Biochemist: How does an antibody grip a surface that mixes acidic and greasy side chains with exposed strand backbone? That is the problem posed by this GIY-YIG domain-containing protein from Candidatus Kuenenbacteria.

The target is: MSYKVYLLKSELDNTYYIGYTGDIENRLEYHNNGKVKYTSKKKPWRLIGYEEYNKENEARWREYTLKHNANEHYKFIKKVAKI

The starting Fv is: VH: QVQLVQSGAEVKKPGSSVKVSCKASGYNLKYYFMHWVRQAPGQGLEWIGYIYPGWGLIEYNQKFKDKATITADESTNTAYMELSSLRSEDTAVYYCARTQFRNSYWGQGTLVTVSS VL: DIQMTQSPSTLSASVGDRVTITCSASSSETPGHWYQQKPGKAPKLLIYTASNLQSGVPARFSGSGSGTEFTLTISSLQPDDFATYYCHQKNDNTRTFGQGTKVEVK

Structural biologist: The structures and binding effects here are all computed rather than measured. Numbering is sequential along each chain, and each variant is built on and compared with the best design so far, the incumbent.

Biochemist: Heavy-chain Thr99 grazes target Glu25 and Glu29. How would affinity compare with only T99S changed?

Structural biologist: Predicted affinity is higher, making this the incumbent. Ser99 grazes only Glu25, and light-chain Asn93 loses a hydrogen bond to target Asp23, so the contacts don't explain the gain.

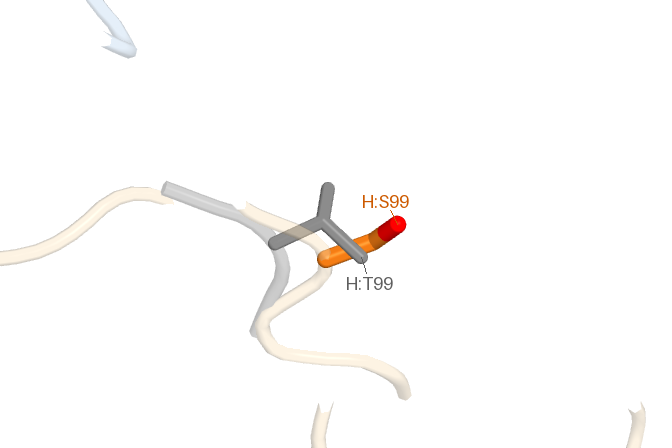
Heavy-chain T99S, old binder overlaid on the new pose; old side chains are gray, new ones orange, and target residues, when drawn, blue. Only one of the repeated predictions is pictured each time, with dashes for its possible hydrogen bonds; only those that persist from model to model count as bonds in the text.

Biochemist: Heavy-chain Arg98 pairs with target Glu29 and Phe101 rests on target Asn26, while light-chain Asp92 hydrogen-bonds to target Ser2. Is heavy-chain R98K + F101G + light-chain D92M worth pursuing?

Structural biologist: Yes, it is predicted to bind better, and all three stay. Lys98 keeps the salt bridge, Gly101 lets go, and Met92 lies against target Met1 and Ser2. Heavy-chain Ser99 and Gln100 gain hydrogen bonds to target Glu29 and Glu25. No single mutation can take the credit.

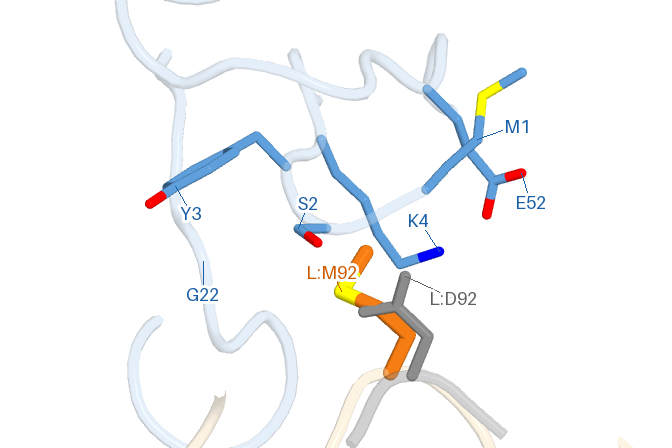
Light-chain D92M with target Met1, Ser2, Tyr3 and Gly22.

Biochemist: Heavy-chain Tyr52 contacts target Leu28 and Leu47, light-chain Gln54 has no steady partner, and light-chain Lys90 pairs with target Asp23 and Glu25. Would heavy-chain Y52L + light-chain Q54A + K90S loosen the hold?

Structural biologist: Yes, the predicted hold is far looser, and no reliable pose emerges. Losing the tyrosine's hydrogen bond to the Leu47 backbone, or the lysine's charge, could be responsible.

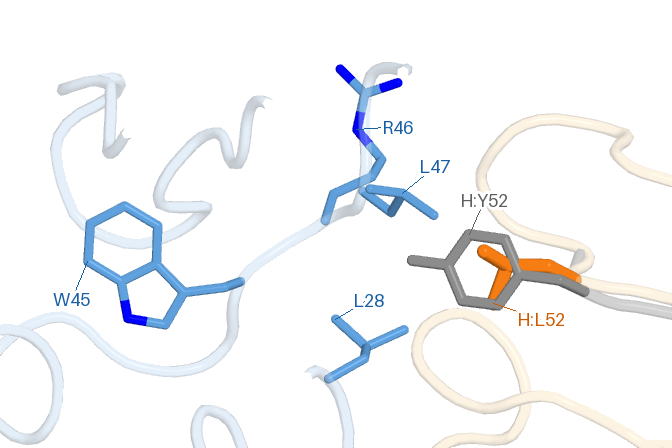
Heavy-chain Y52L with target Leu28, Trp45, Arg46 and Leu47.

Biochemist: The backbone of heavy-chain Gly54 hydrogen-bonds to target Arg46. How would heavy-chain G54S + light-chain Q54A compare?

Structural biologist: Modelled affinity rises, and both carry forward. Neither new residue makes steady contact, but the pose shifts, bringing heavy-chain Phe33, Trp55 and Leu57 against target Ile24, Val80 and Lys4. Heavy-chain Lys30 also escapes the like charge of Arg46. Together these may outweigh bonds lost to target Glu11.

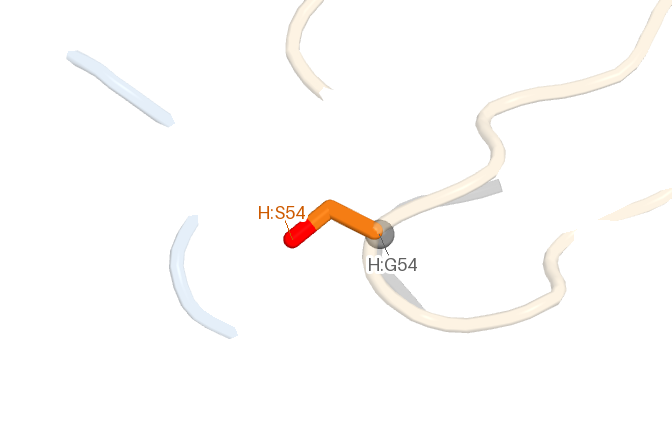
Heavy-chain G54S, old binder overlaid on the new pose.

Biochemist: Heavy-chain Tyr31 leans on target Arg46, and Gly101 brushes target Asn33. Is heavy-chain Y31E + G101R worth pursuing?

Structural biologist: No, predicted binding is far worse. Arg101 hydrogen-bonds to target Asn32 and Asn33, but Glu31 finds no lasting partner. Lost aromatic packing may be the cost, though the mutations aren't separated.

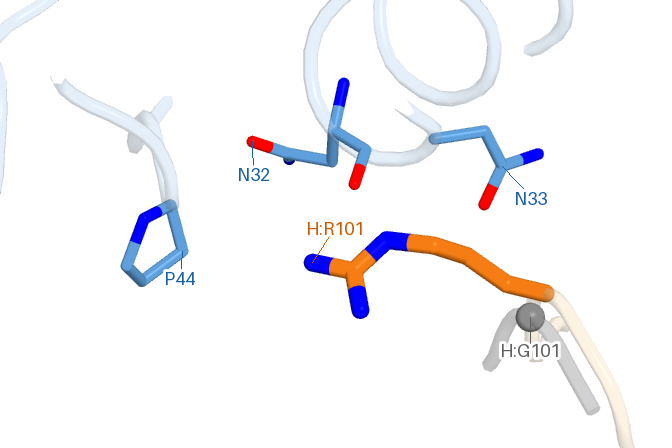
Heavy-chain G101R with target Asn32, Asn33 and Pro44.

Biochemist: Heavy-chain Trp55 covers target Gly49, Tyr50 and Val80. Would you expect W55Q to loosen the hold?

Structural biologist: No, the modelled hold tightens, and this becomes the incumbent. Gln55 fits against target Leu47 and Ile48 and hydrogen-bonds to the Ile48 backbone. An amide probably suits that exposed backbone better than a bulky ring does.

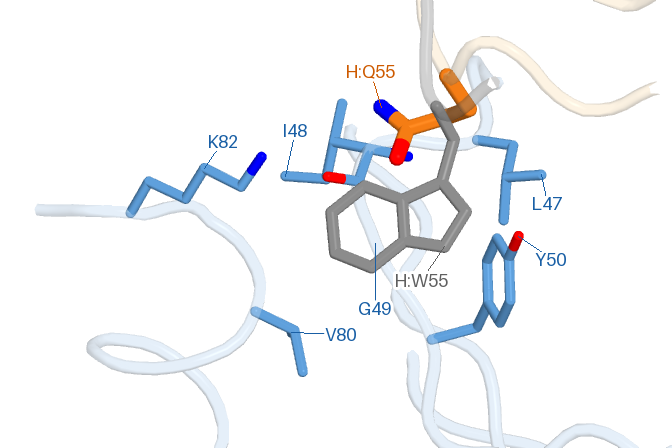
Heavy-chain W55Q with target Leu47, Ile48, Gly49, Tyr50 and Val80.

Biochemist: Heavy-chain Ser54 grazes target Leu47, Leu57 meets target Lys4, and light-chain Asn93 hydrogen-bonds to target Gly22 and Asp23. How would heavy-chain S54E + L57F + light-chain N93R compare?

Structural biologist: Predicted affinity is far lower, with no dependable pose. Three larger side chains might crowd the interface, but there are no trustworthy contacts to judge by.

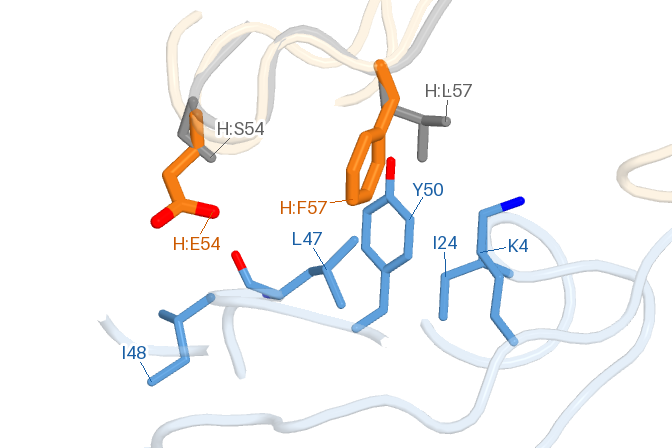
Heavy-chain S54E + L57F overlaid on the earlier pose, with target Lys4, Leu47 and Tyr50.

Biochemist: Light-chain Asn91 just reaches target Asp23. Is N91F worth pursuing?

Structural biologist: Not for binding, which is predicted to be about unchanged, so the incumbent stays. Phe91 also only skims Asp23, apparently giving the ring little to do. Light-chain Asn93 loses its hydrogen bonds without evident cost.

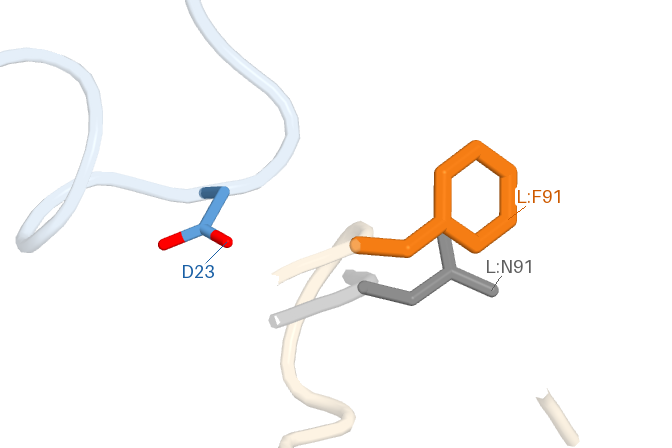
Light-chain N91F with target Asp23.

Biochemist: Light-chain Lys90 now pairs with target Glu29, and Arg95 with target Asp23 and Glu25. Would light-chain K90S + R95K loosen the hold?

Structural biologist: Yes, greatly, in the prediction. Lys95 keeps both salt bridges, while Ser90 hydrogen-bonds to Asp23 but leaves Glu29. Removing a positive charge from this acidic patch probably hurts, and lysine may also be an imperfect substitute for arginine.

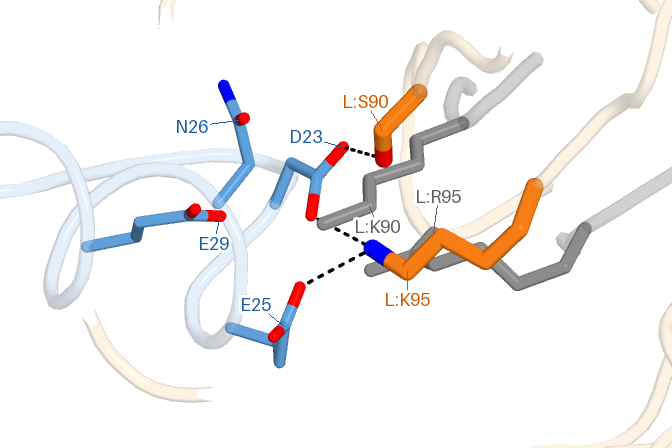
Light-chain K90S + R95K with target Asp23, Glu25, Asn26 and Glu29.

Biochemist: Imagine changing only that bridging arginine, with light-chain R95A. How would affinity compare?

Structural biologist: Computed affinity is far lower. Ala95 makes no stable contact and the pose changes, suggesting that the arginine's salt bridges anchor the binder's orientation.

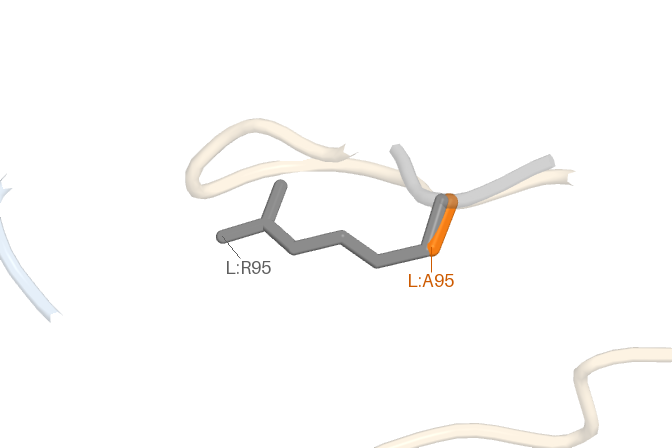
Light-chain R95A, old binder overlaid on the new pose.

Biochemist: Heavy-chain Tyr31 and Tyr52 hold target Arg46 and Leu47, while Gly101 skims target Glu29 and Asn33. Is heavy-chain Y31N + Y52L + G101S worth pursuing?

Structural biologist: No, it is expected to bind worse. Ser101 hydrogen-bonds to Asn33, but Asn31 disengages and Leu52 hardly reaches Leu47. New polar contacts, including heavy-chain Glu59 with target Lys4, seem not to replace the tyrosines.

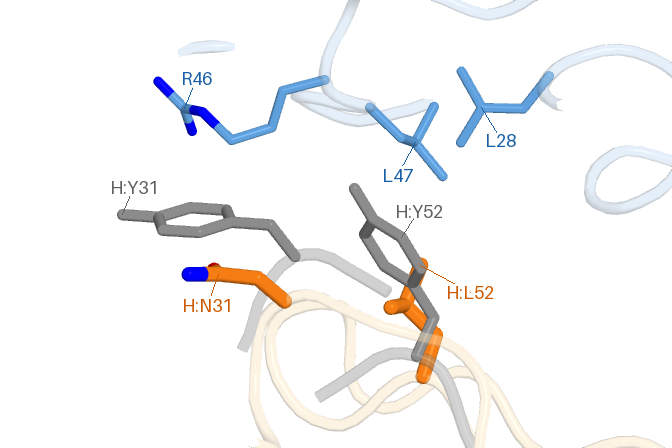
Heavy-chain Y31N + Y52L with target Leu28, Arg46 and Leu47.

Biochemist: Heavy-chain Phe33 sits against target Ile24 and Glu25. Would F33I loosen the hold?

Structural biologist: Yes, the predicted hold is much weaker. Ile33 keeps Glu25 but loses Ile24, and new packing elsewhere doesn't compensate. A flat ring likely covers the start of this helix better than a branched side chain.

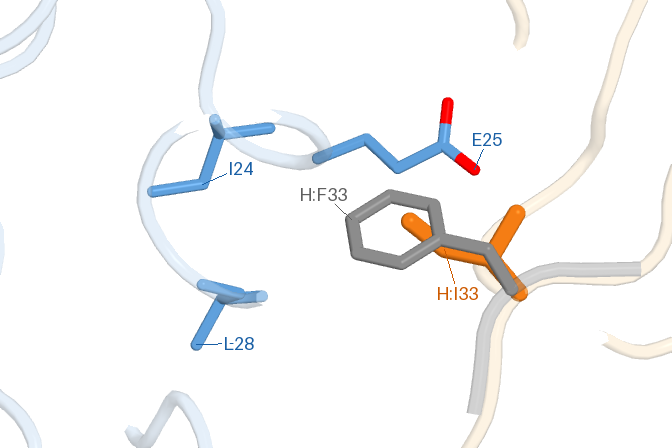
Heavy-chain F33I with target Ile24, Glu25 and Leu28.

Biochemist: Heavy-chain Y31N + Y52L + light-chain K90S changes the partners of target Arg46, Leu47 and Glu29. How would it compare?

Structural biologist: Modelled affinity falls steeply. The pose shifts and none of the three new residues stays in contact, plausibly because the strand and helix lose their partners together.

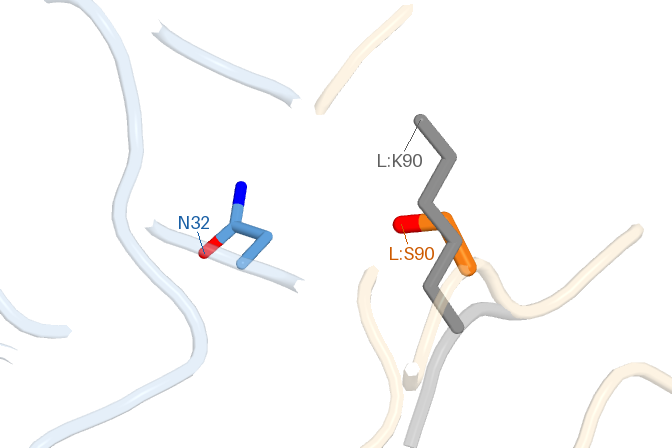
Light-chain K90S, old binder overlaid on the new pose, with target Asn32.

Biochemist: Heavy-chain Gly101 still only skims target Glu29 and Asn33. Is G101L worth pursuing?

Structural biologist: Yes, predicted binding improves, giving a new incumbent. Leu101 nestles against target Tyr30, Asn33 and Lys35, probably burying surface that glycine leaves open. The original phenylalanine made different contacts, so shape may matter as well as greasiness.

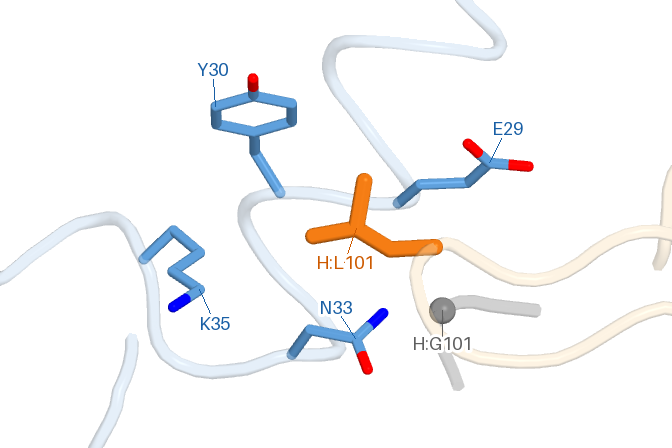
Heavy-chain G101L with target Glu29, Tyr30, Asn33 and Lys35.

Biochemist: Heavy-chain Arg102 now lies near target Lys35, another positive charge. Would R102G loosen the hold?

Structural biologist: Yes, it loosens in the model. Gly102 has no steady contact, and removing the like charge doesn't explain a loss. Perhaps glycine makes the loop too flexible.

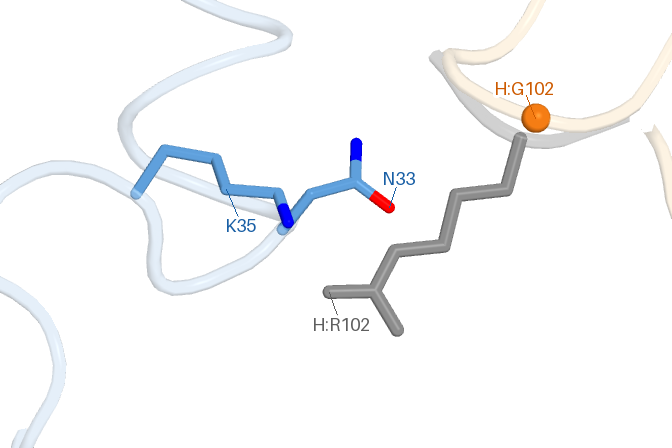
Heavy-chain R102G with target Asn33 and Lys35.

Biochemist: Light-chain Asn93 now lightly touches target Ser2, Lys4, Gly22, Asp23 and Ile24. How would N93I compare?

Structural biologist: Predicted affinity is far lower. Ile93 grazes only Asp23. Such faint contacts hardly explain the size of the loss, though a branched hydrophobe may fit this mostly polar spot poorly.

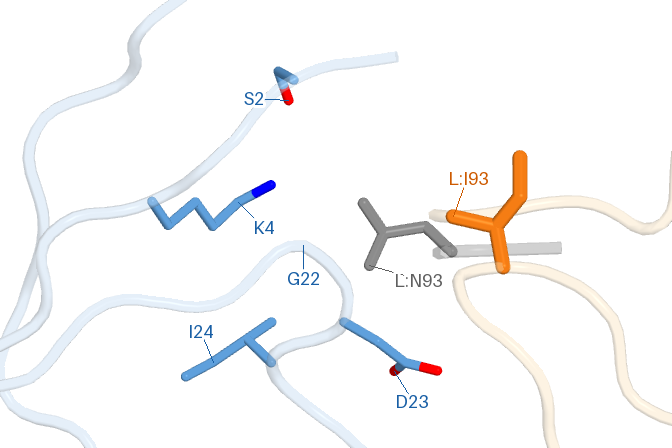
Light-chain N93I with target Ser2, Lys4, Gly22, Asp23 and Ile24.

Biochemist: Heavy-chain Phe33 covers target Ile24 and Glu25, while heavy-chain Ser54 and light-chain Asn91 brush target Leu47 and Asp23. Is heavy-chain F33L + S54R + light-chain N91R worth pursuing?

Structural biologist: No, computed binding is far worse, and the pose is uncertain. Losing the ring may hurt again, but either arginine could contribute.

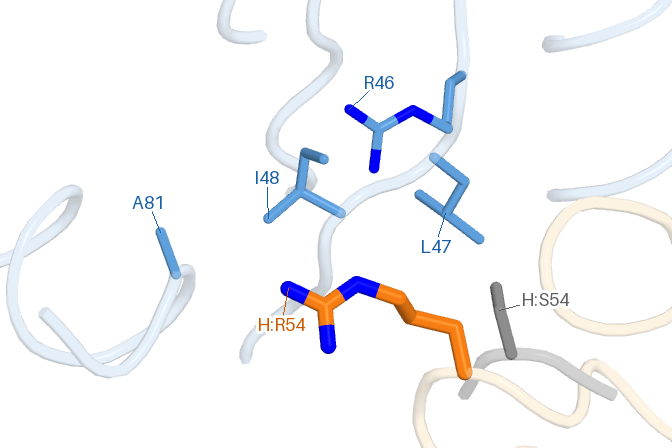
Heavy-chain S54R with target Arg46, Leu47, Ile48 and Ala81.

Biochemist: Which design comes out best?

Structural biologist: The one carrying heavy-chain G54S + W55Q + R98K + T99S + F101L and light-chain Q54A + D92M. It is predicted to bind far better than the start, with a confidently modelled interface.

Its sequence is: VH: QVQLVQSGAEVKKPGSSVKVSCKASGYNLKYYFMHWVRQAPGQGLEWIGYIYPSQGLIEYNQKFKDKATITADESTNTAYMELSSLRSEDTAVYYCAKSQLRNSYWGQGTLVTVSS VL: DIQMTQSPSTLSASVGDRVTITCSASSSETPGHWYQQKPGKAPKLLIYTASNLASGVPARFSGSGSGTEFTLTISSLQPDDFATYYCHQKNMNTRTFGQGTKVEVK

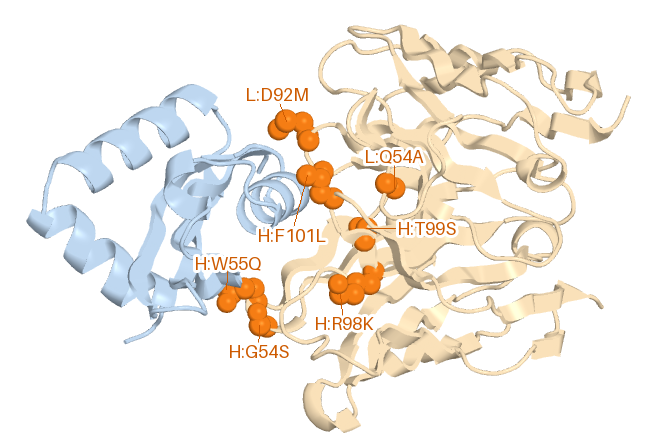
The final complex, target pale blue and binder pale orange, with side chains changed from the start as orange spheres.

Biochemist: So what does this target want from a binder?

Structural biologist: The predictions favor positive charge against its acidic patch: light-chain Arg95 on target Asp23 and Glu25 and, less cleanly isolated, light-chain Lys90 on target Glu29. Heavy-chain His35 adds a hydrogen bond to Glu25. Along the helix, they favor an aromatic ring at heavy-chain 33 and leucine at 101. Along the strand, they favor glutamine at heavy-chain 55 to bond with the backbone, and probably tyrosines at 31 and 52, which change only alongside other mutations.

They disfavor stripping those charges or rings, putting isoleucine in place of light-chain Asn93, or trading heavy-chain Arg102 for glycine, even though those last two residues look dispensable from their contacts.